The target is a bacterial VOC family protein with this sequence: MTHELDRVNHLAIPVSDIAKAVEWYAARFRCDVVYQDETWAMVRFENLKIAFVLPKQHAGHVAFEVDDLEAFGEVKTHRDGVRYVYLDDPFGNTVEVVPKE

The starting design is a 94-residue minibinder: SSSSNLPPLSDPLALRLVENAIRSFERPEPYFNFAAYAETFIRGAGDSEIAKRSPEFRELVRQLEEVLASGLSEKEKRKRMVRIAKKMRALILQ

Modelled complex:
């Protein structure tokens, strides 16, 4: 389709313990672990990913796939190599944009 | 033990954890942090109900710990962990 809907890439969930969150989800759902370190992790599901973040270091957020990150703001790179831009919506929520996979 | 506040995994949950580990070690993502996830997997498997009742399963957990601590390359460690995890899966499915 030439006019498809945008994809949600991931949802970031605040957790108090990264390793325990990965264990809890990976014991219950069929998924692949994309990345894990002491401060965050990412787990892939069939239709989106879930990130686990420490709330003192990173806000919970929703991430969308877009074609042109530079149009949204200053492009940065996560420790896993993924480029991103953070936005604030008018209601105080954090939104992220990332490249299409 | 591992300081986990999570309850010991039932056999179906241990099976899921093992199956996910096999897939993740066989086909790692580009920036996969092997050591952190391997520690998570080993701790969950070691705290499982099957680990409590099966010396054979506990030996497989010990072998995973030995592989993680070894001087082998990450690629070799992943291959060995896949082989061990497949044996764990077979024990759970008996």
């Amino acid at each position: 389709m030439t006019h498809e809907l945008d994809r949600v890439n991931h949802l970031a969930i605040p957790v108090s313990d990264i390793a325990k969150a990965v264990e809890w989800y990976a014991a219950r759902f069929r998924c692949d672990v994309v990345y894990q370190d002491e401060t965050w992790a990412m787990v892939r599901f069939e239709n989106l990913k879930i990130a686990f973040v420490l709330p003192k270091q990173h806000a919970g957020h929703v991430a969308f796939e877009v074609d042109d990150l530079e149009a949204f703001g200053e492009v940065k790179t996560h420790r896993d190599g993924v480029r991103y831009v953070y936005l604030d919506d008018p209601f105080g929520n954090t939104v992220e944009v990332v490249p299409k996979e | 033990s591992s300081s986990s506040n999570l309850p010991p995994l039932s056999d179906p949950l241990a099976l899921r954890l093992v199956e996910n580990a096999i897939r993740s070690f066989e086909r790692p993502e580009p920036y996969f942090n092997f050591a952190a996830y391997a520690e998570t997997f080993i701790r969950g498997a070691g705290d499982s109900e099957i680990a409590k009742r099966s010396p054979e399963f506990r030996e497989l957990v010990r072998q995973l710990e030995e592989v993680l601590a070894s001087g082998l390359s990450e690629k070799e460690k992943r291959k060995r962990m896949v082989r061990i995890a497949k044996k764990m899966r077979a024990l759970i499915l008996q």

The site spans a helical stretch of the target from Ala19 to Arg28, a loop from Phe29 to Cys31, and a strand from Asp32 to Gln36, with Arg44 nearby. Every structure and binding effect described here is a computational prediction rather than a measurement. Each step edits the baseline, the best binder so far.

Problem 1. Ala36, in the binder's second helix, rests against target Gln36. Is the binder predicted to bind better with A36G?

Solution. Yes, better, and A36G enters the baseline. Glycine only grazes target Gln36, while binder Asn33 gains contact with target Tyr35 and binder Phe32 loses target Val33. Removing the methyl group may let the neighbouring loop settle differently.

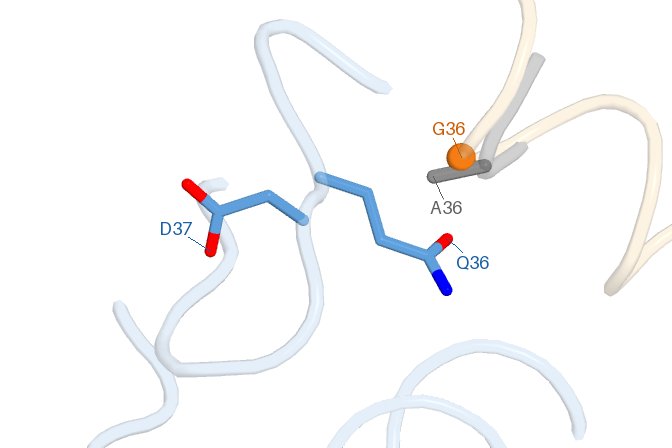
A36G near target Gln36 and Asp37, with the old side chain gray, the new one orange and target residues blue. In every panel, a dashed line is a polar contact in that particular model; a bond that most other predictions lack is treated as absent in the text.

Problem 2. Binder loop residue Glu29 touches target Val34 and forms a salt bridge with Arg44, but lies near the like-charged Asp32. Binder Val18 (first helix) and Pro30 (loop) have no lasting target contact. How is predicted binding affected by V18I/E29Y/P30K?

Solution. It isn't, really, so the baseline stays. Tyr29 lies against all of those target residues and hydrogen-bonds to Asp32 and Arg44, while Ile18 and Lys30 stay out of contact. Relief from repulsion may offset the lost salt bridge.

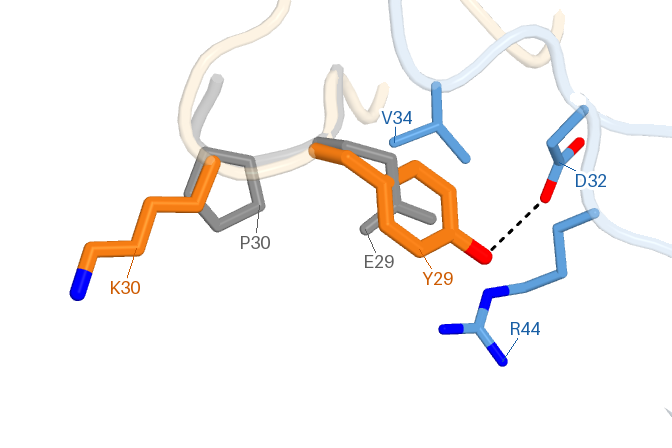
E29Y/P30K with target Asp32, Val34 and Arg44.

Problem 3. Leu17, in the binder's first helix, covers target Ala26 and Ala27. True or false: L17M weakens predicted binding.

Solution. True, and the edit is dropped. Methionine keeps target Ala27 but loses Ala26, although binder Arg16 gains a hydrogen bond to the backbone of target Arg28. Branched leucine probably fits this alanine patch more snugly.

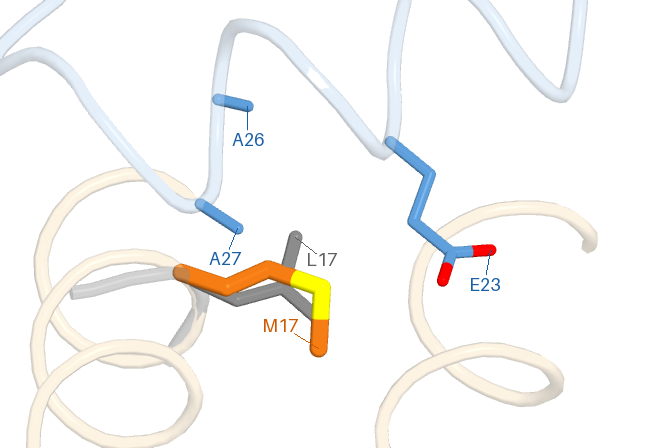
L17M with target Glu23, Ala26 and Ala27.

Problem 4. Binder Asn5, in the opening loop, brushes target Lys20. In the second helix, Gly36 and Arg43 brush target Gln36 and Ala19, respectively. Rate N5S/G36M/R43Y for predicted binding: helps, hurts, or neutral?

Solution. It hurts badly and is discarded. Met36 reaches target Gln36, Asp37 and Glu38, while Ser5 and Tyr43 hardly touch the target. Binder Asn33 loses target Tyr35. The contacts single out no culprit.

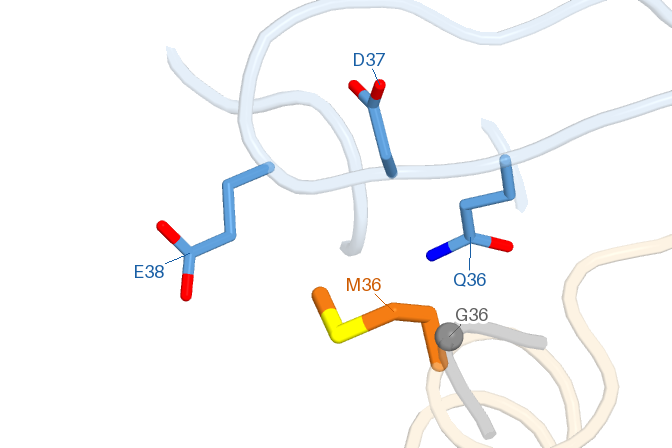
G36M with target Gln36, Asp37 and Glu38.

Problem 5. Binder loop residue Tyr31 leans on target Asp80 and hydrogen-bonds to its backbone. Briefly: Y31I and predicted binding?

Solution. It is severely impaired, so the baseline stands. Isoleucine leaves target Asp80 and only skims Val33 and Val34. Binder Glu29 also loses target Val34 and Arg44, suggesting that this loop rearranges unfavourably without its tyrosine.

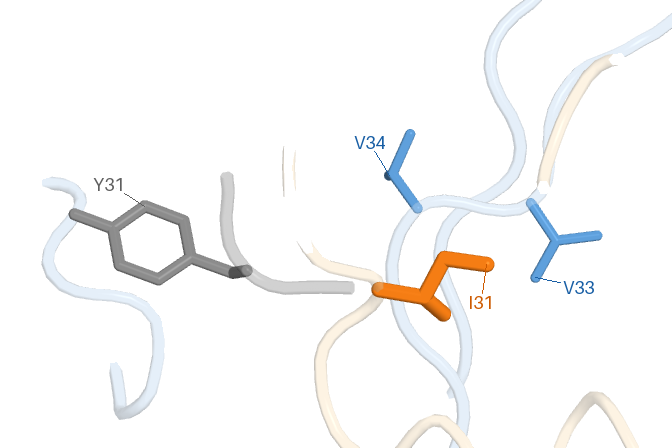
Y31I with target Val33 and Val34, the old binder overlaid on the new pose.

Problem 6. Binder Gly36 scarcely meets target Gln36. Can you explain the effect of G36H on modelled recognition of the target?

Solution. Recognition looks essentially the same, and glycine stays. Histidine touches the same target residues as methionine did, Gln36, Asp37 and Glu38, so bulk alone seems unlikely to explain step 4.

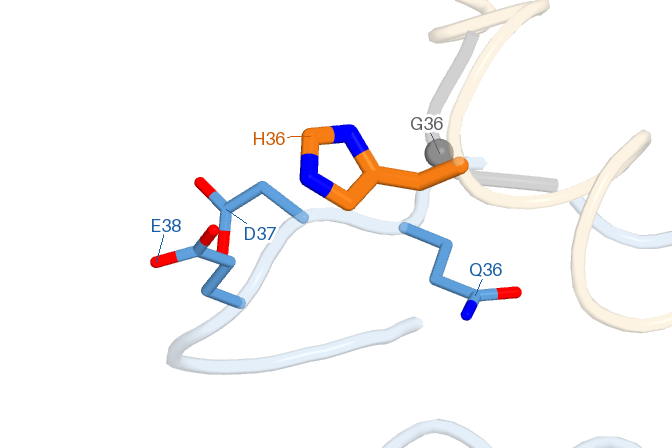
G36H with target Gln36, Asp37 and Glu38.

Problem 7. Asn20, in the binder's first helix, hydrogen-bonds to the backbone of target Ala26, Phe29 and Cys31 and nestles against Arg30 and Cys31. Is binding expected to be better with N20W?

Solution. No, far worse, and the edit is rejected. The variant cannot be placed reliably on the target. A bulky indole presumably cannot reproduce the small amide's hydrogen bonds in this turn.

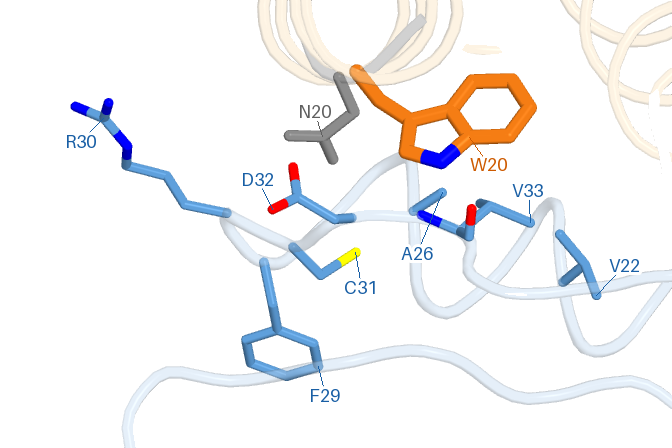
N20W overlaid on the earlier pose, with target Ala26, Phe29, Arg30 and Cys31.

Problem 8. Binder Glu29 still touches target Val34 and pairs with Arg44 beside Asp32. Met81, in the binder's fifth helix, has no stable target contact. How does E29Y/M81F affect computed binding?

Solution. Positively, and both edits join the baseline. Tyr29 makes the same contacts as in step 2, and Phe81 stays off the target. Tyrosine plausibly suits this mixed-charge patch, but the earlier neutral result leaves room for an indirect contribution from Phe81.

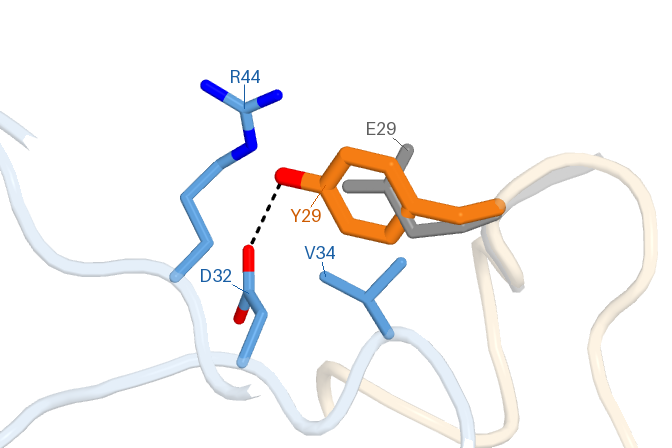
E29Y with target Asp32, Val34 and Arg44.

Problem 9. In the binder's first helix, Arg16 lies along target Ala27 through Arg30, close to the latter's positive charge, and Leu17 covers target Ala26 and Ala27. True or false: R16S/L17Q makes a weaker predicted binder.

Solution. True, much weaker, and neither edit is kept. No dependable bound arrangement emerges. Putting polar glutamine on the alanine patch may be costly, given step 3, but the shortened side chain at binder position 16 could also matter.

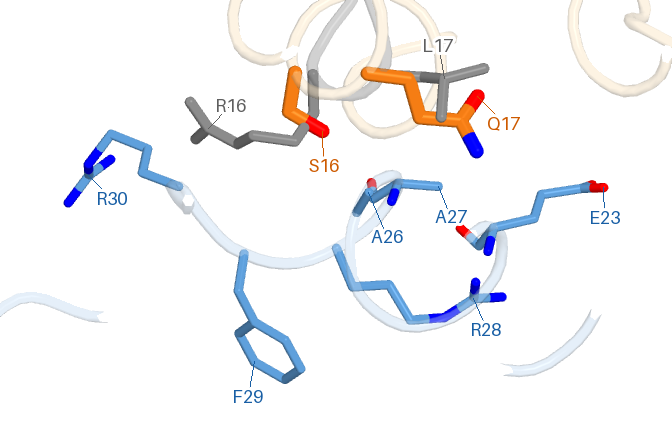
R16S/L17Q overlaid on the earlier pose, with target Ala26 through Arg30.

Problem 10. Binder Gly36 remains barely in reach of target Gln36. Is the reversal G36A predicted to help, hurt, or be neutral?

Solution. Neutral, so glycine remains. Binder Ala36 and Asn33 both settle against target Gln36. Glycine's earlier advantage apparently depends on the surrounding sequence.

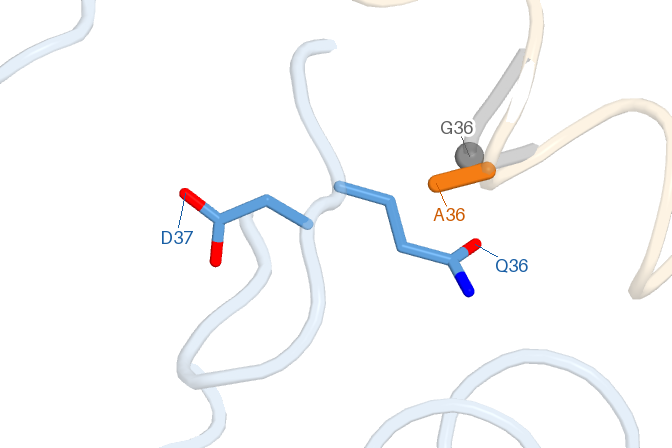
G36A with target Gln36 and Asp37.

Problem 11. Binder Tyr31 now rests on target Asp80 and Gly81, while binder Val18 and Pro30 make no steady contact. Briefly: what does V18I/P30K/Y31I do to predicted binding?

Solution. It improves it, and all three edits are carried forward. Ile31 sits against target Val34 and Tyr35, Ile18 and Lys30 remain out of contact, and binder Tyr29 loses its hydrogen bond to target Arg44. Y31I alone was harmful in step 5, so context matters. Perhaps having Tyr29 and removing the rigid proline lets isoleucine reach this hydrophobic surface, but no edit can be credited separately.

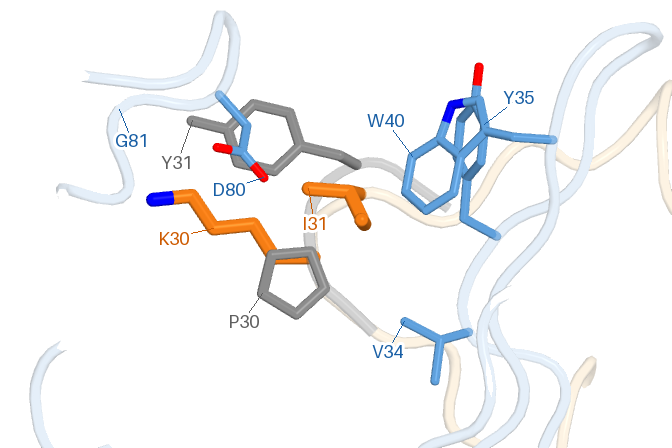
Y31I/P30K with target Val34, Tyr35, Asp80 and Gly81.

Problem 12. Binder Asn20 retains its hydrogen bonds to the backbone of target Ala26, Phe29 and Cys31. What should N20K do to modelled recognition?

Solution. Recognition suffers greatly, and asparagine stays. As with tryptophan, the pose becomes uncertain. Lysine is long and can only donate hydrogen bonds, so both results suggest a need for a compact amide that also accepts them.

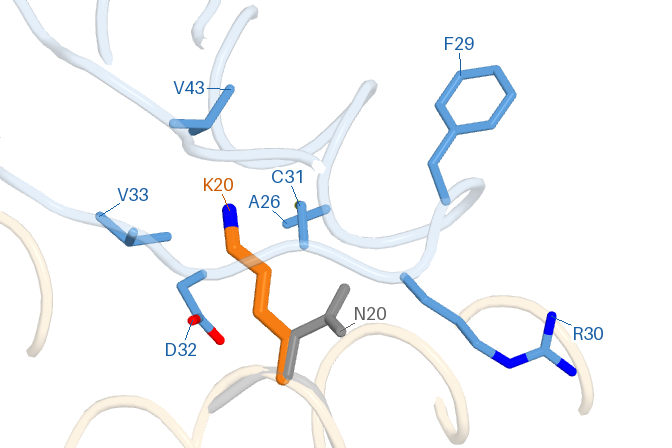
N20K overlaid on the earlier pose, with target Ala26, Phe29, Arg30 and Cys31.

Problem 13. Binder Ser3, in the opening loop, hydrogen-bonds through its backbone to target Lys20. Binder loop residue Phe32 lightly touches target Val33 and Val34. Does predicted binding improve with S3V/F32Q?

Solution. No, it worsens, and the baseline holds. Val3 keeps the hydrogen bond and touches target Asp17 and Lys20. Gln32 meets target Tyr35, which binder Ile31 loses, and binder Tyr29 no longer lies against target Arg44. Disturbing this loop may be the cost, though neither edit is tested alone.

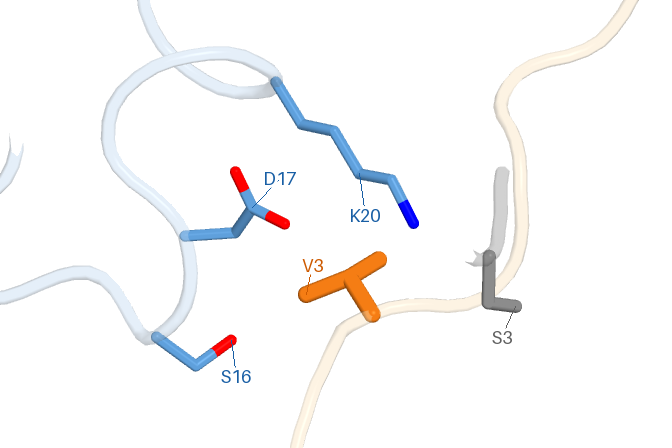
S3V with target Ser16, Asp17 and Lys20, the old binder overlaid on the new pose.

Problem 14. Leu6, in the binder's opening loop, sits against target Lys20, Glu23 and Trp24. How is expected binding affected by L6F?

Solution. Hardly at all, and leucine is retained. Phenylalanine keeps only target Lys20, and binder Asn5 loses a hydrogen bond to that lysine. These peripheral contacts seem to contribute little.

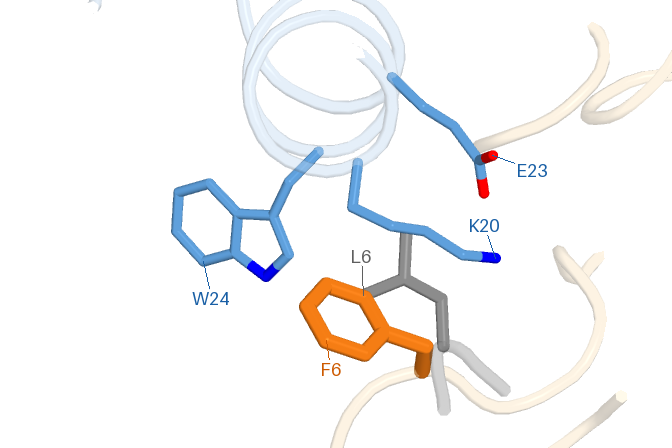
L6F with target Lys20, Glu23 and Trp24.

Problem 15. Leu13, in the binder's first helix, touches target Ala27 and Arg28. True or false: L13F weakens computed binding.

Solution. False; it barely shifts, and the baseline is unchanged. Phenylalanine keeps the same partners, though binder Asn5 again loses its hydrogen bond. This spot apparently accepts either hydrophobic shape.

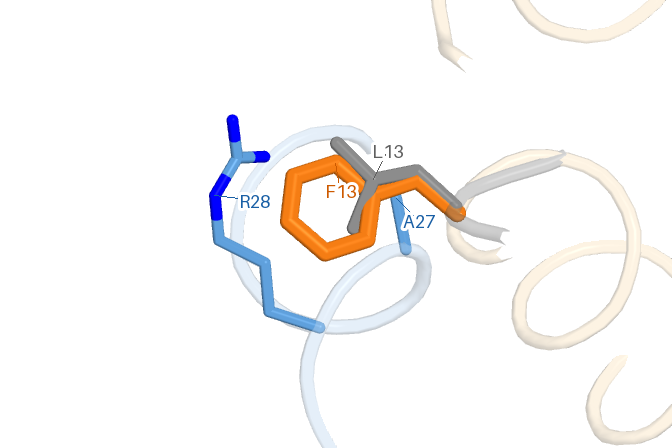
L13F with target Ala27 and Arg28.

Problem 16. Binder Arg16 still runs along target Ala27 through Arg30, near that positive charge. Rate the predicted effect of R16N: helps, hurts, or neutral?

Solution. Neutral, so arginine stays. Asparagine touches target Ala27 and hydrogen-bonds to the backbone of Ala26, Ala27 and Phe29, while binder Asn5's hydrogen bond disappears. New bonds and less repulsion may balance the lost packing. Arginine's dispensability casts more suspicion on L17Q in step 9, without proving it.

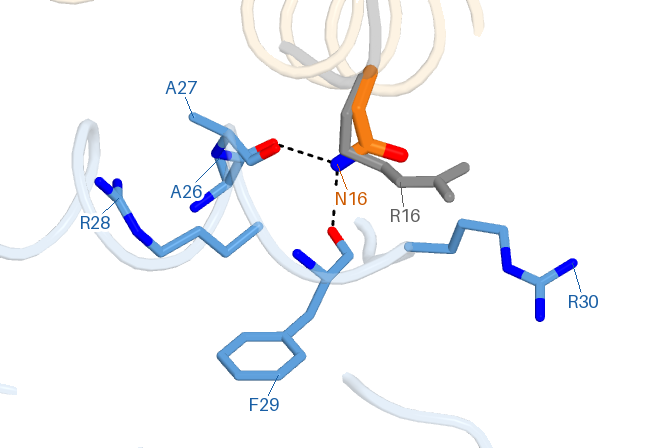
R16N with target Ala26 through Arg30.

Problem 17. Binder Leu6 contacts target Lys20, Glu23 and Trp24, and Tyr37, in the binder's second helix, covers target Val22 and Val33. Briefly: L6W/Y37S and predicted binding?

Solution. It is sharply impaired, and both edits are dropped. Trp6 keeps target Lys20 and Trp24, whereas Ser37 only skims target Val33 and Gln36. Since L6F was tolerated, uncovering the valines is the likelier cause, though the edits are not separated.

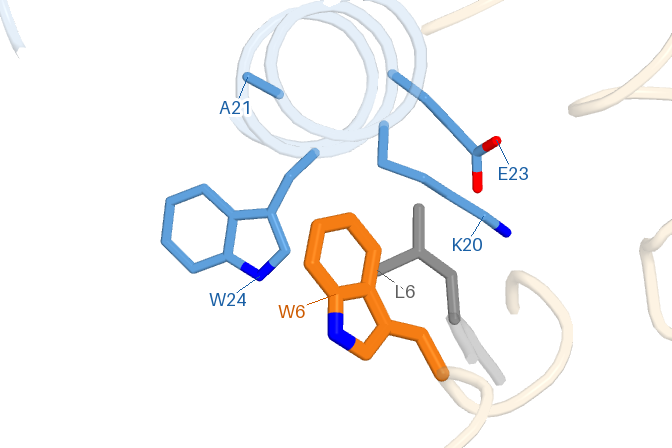
L6W with target Lys20, Ala21, Glu23 and Trp24.

The best design comes from step 11 and carries V18I/E29Y/P30K/Y31I/A36G/M81F. It is predicted to bind far better than the start, with a confidently modelled interface. Its sequence is: SSSSNLPPLSDPLALRLIENAIRSFERPYKIFNFAGYAETFIRGAGDSEIAKRSPEFRELVRQLEEVLASGLSEKEKRKRFVRIAKKMRALILQ

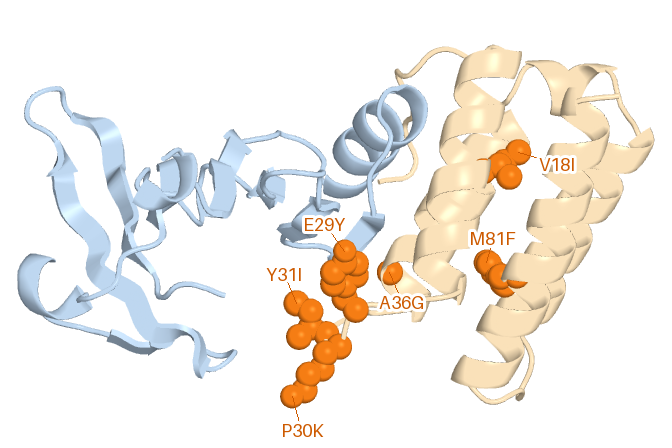
The final complex, with the target pale blue, the binder pale orange and side chains that differ from the start as orange spheres.

The predictions favor a binder with asparagine at position 20 to meet the target's exposed backbone, leucine at 17 on target Ala26 and Ala27, and probably a large aromatic at 37 over target Val22 and Val33. Along the target's strand, they favor binder Tyr29 and Ile31 in the company of the other retained edits. Binder Arg23, Ser24 and Thr40 supply polar contacts but are untested, while positions 6, 13, 16 and 36 tolerate some variety. The changes to avoid are long or bulky residues at 20, methionine and probably polar residues at 17, probably a small residue at 37, and isoleucine at 31 in an otherwise unchanged loop.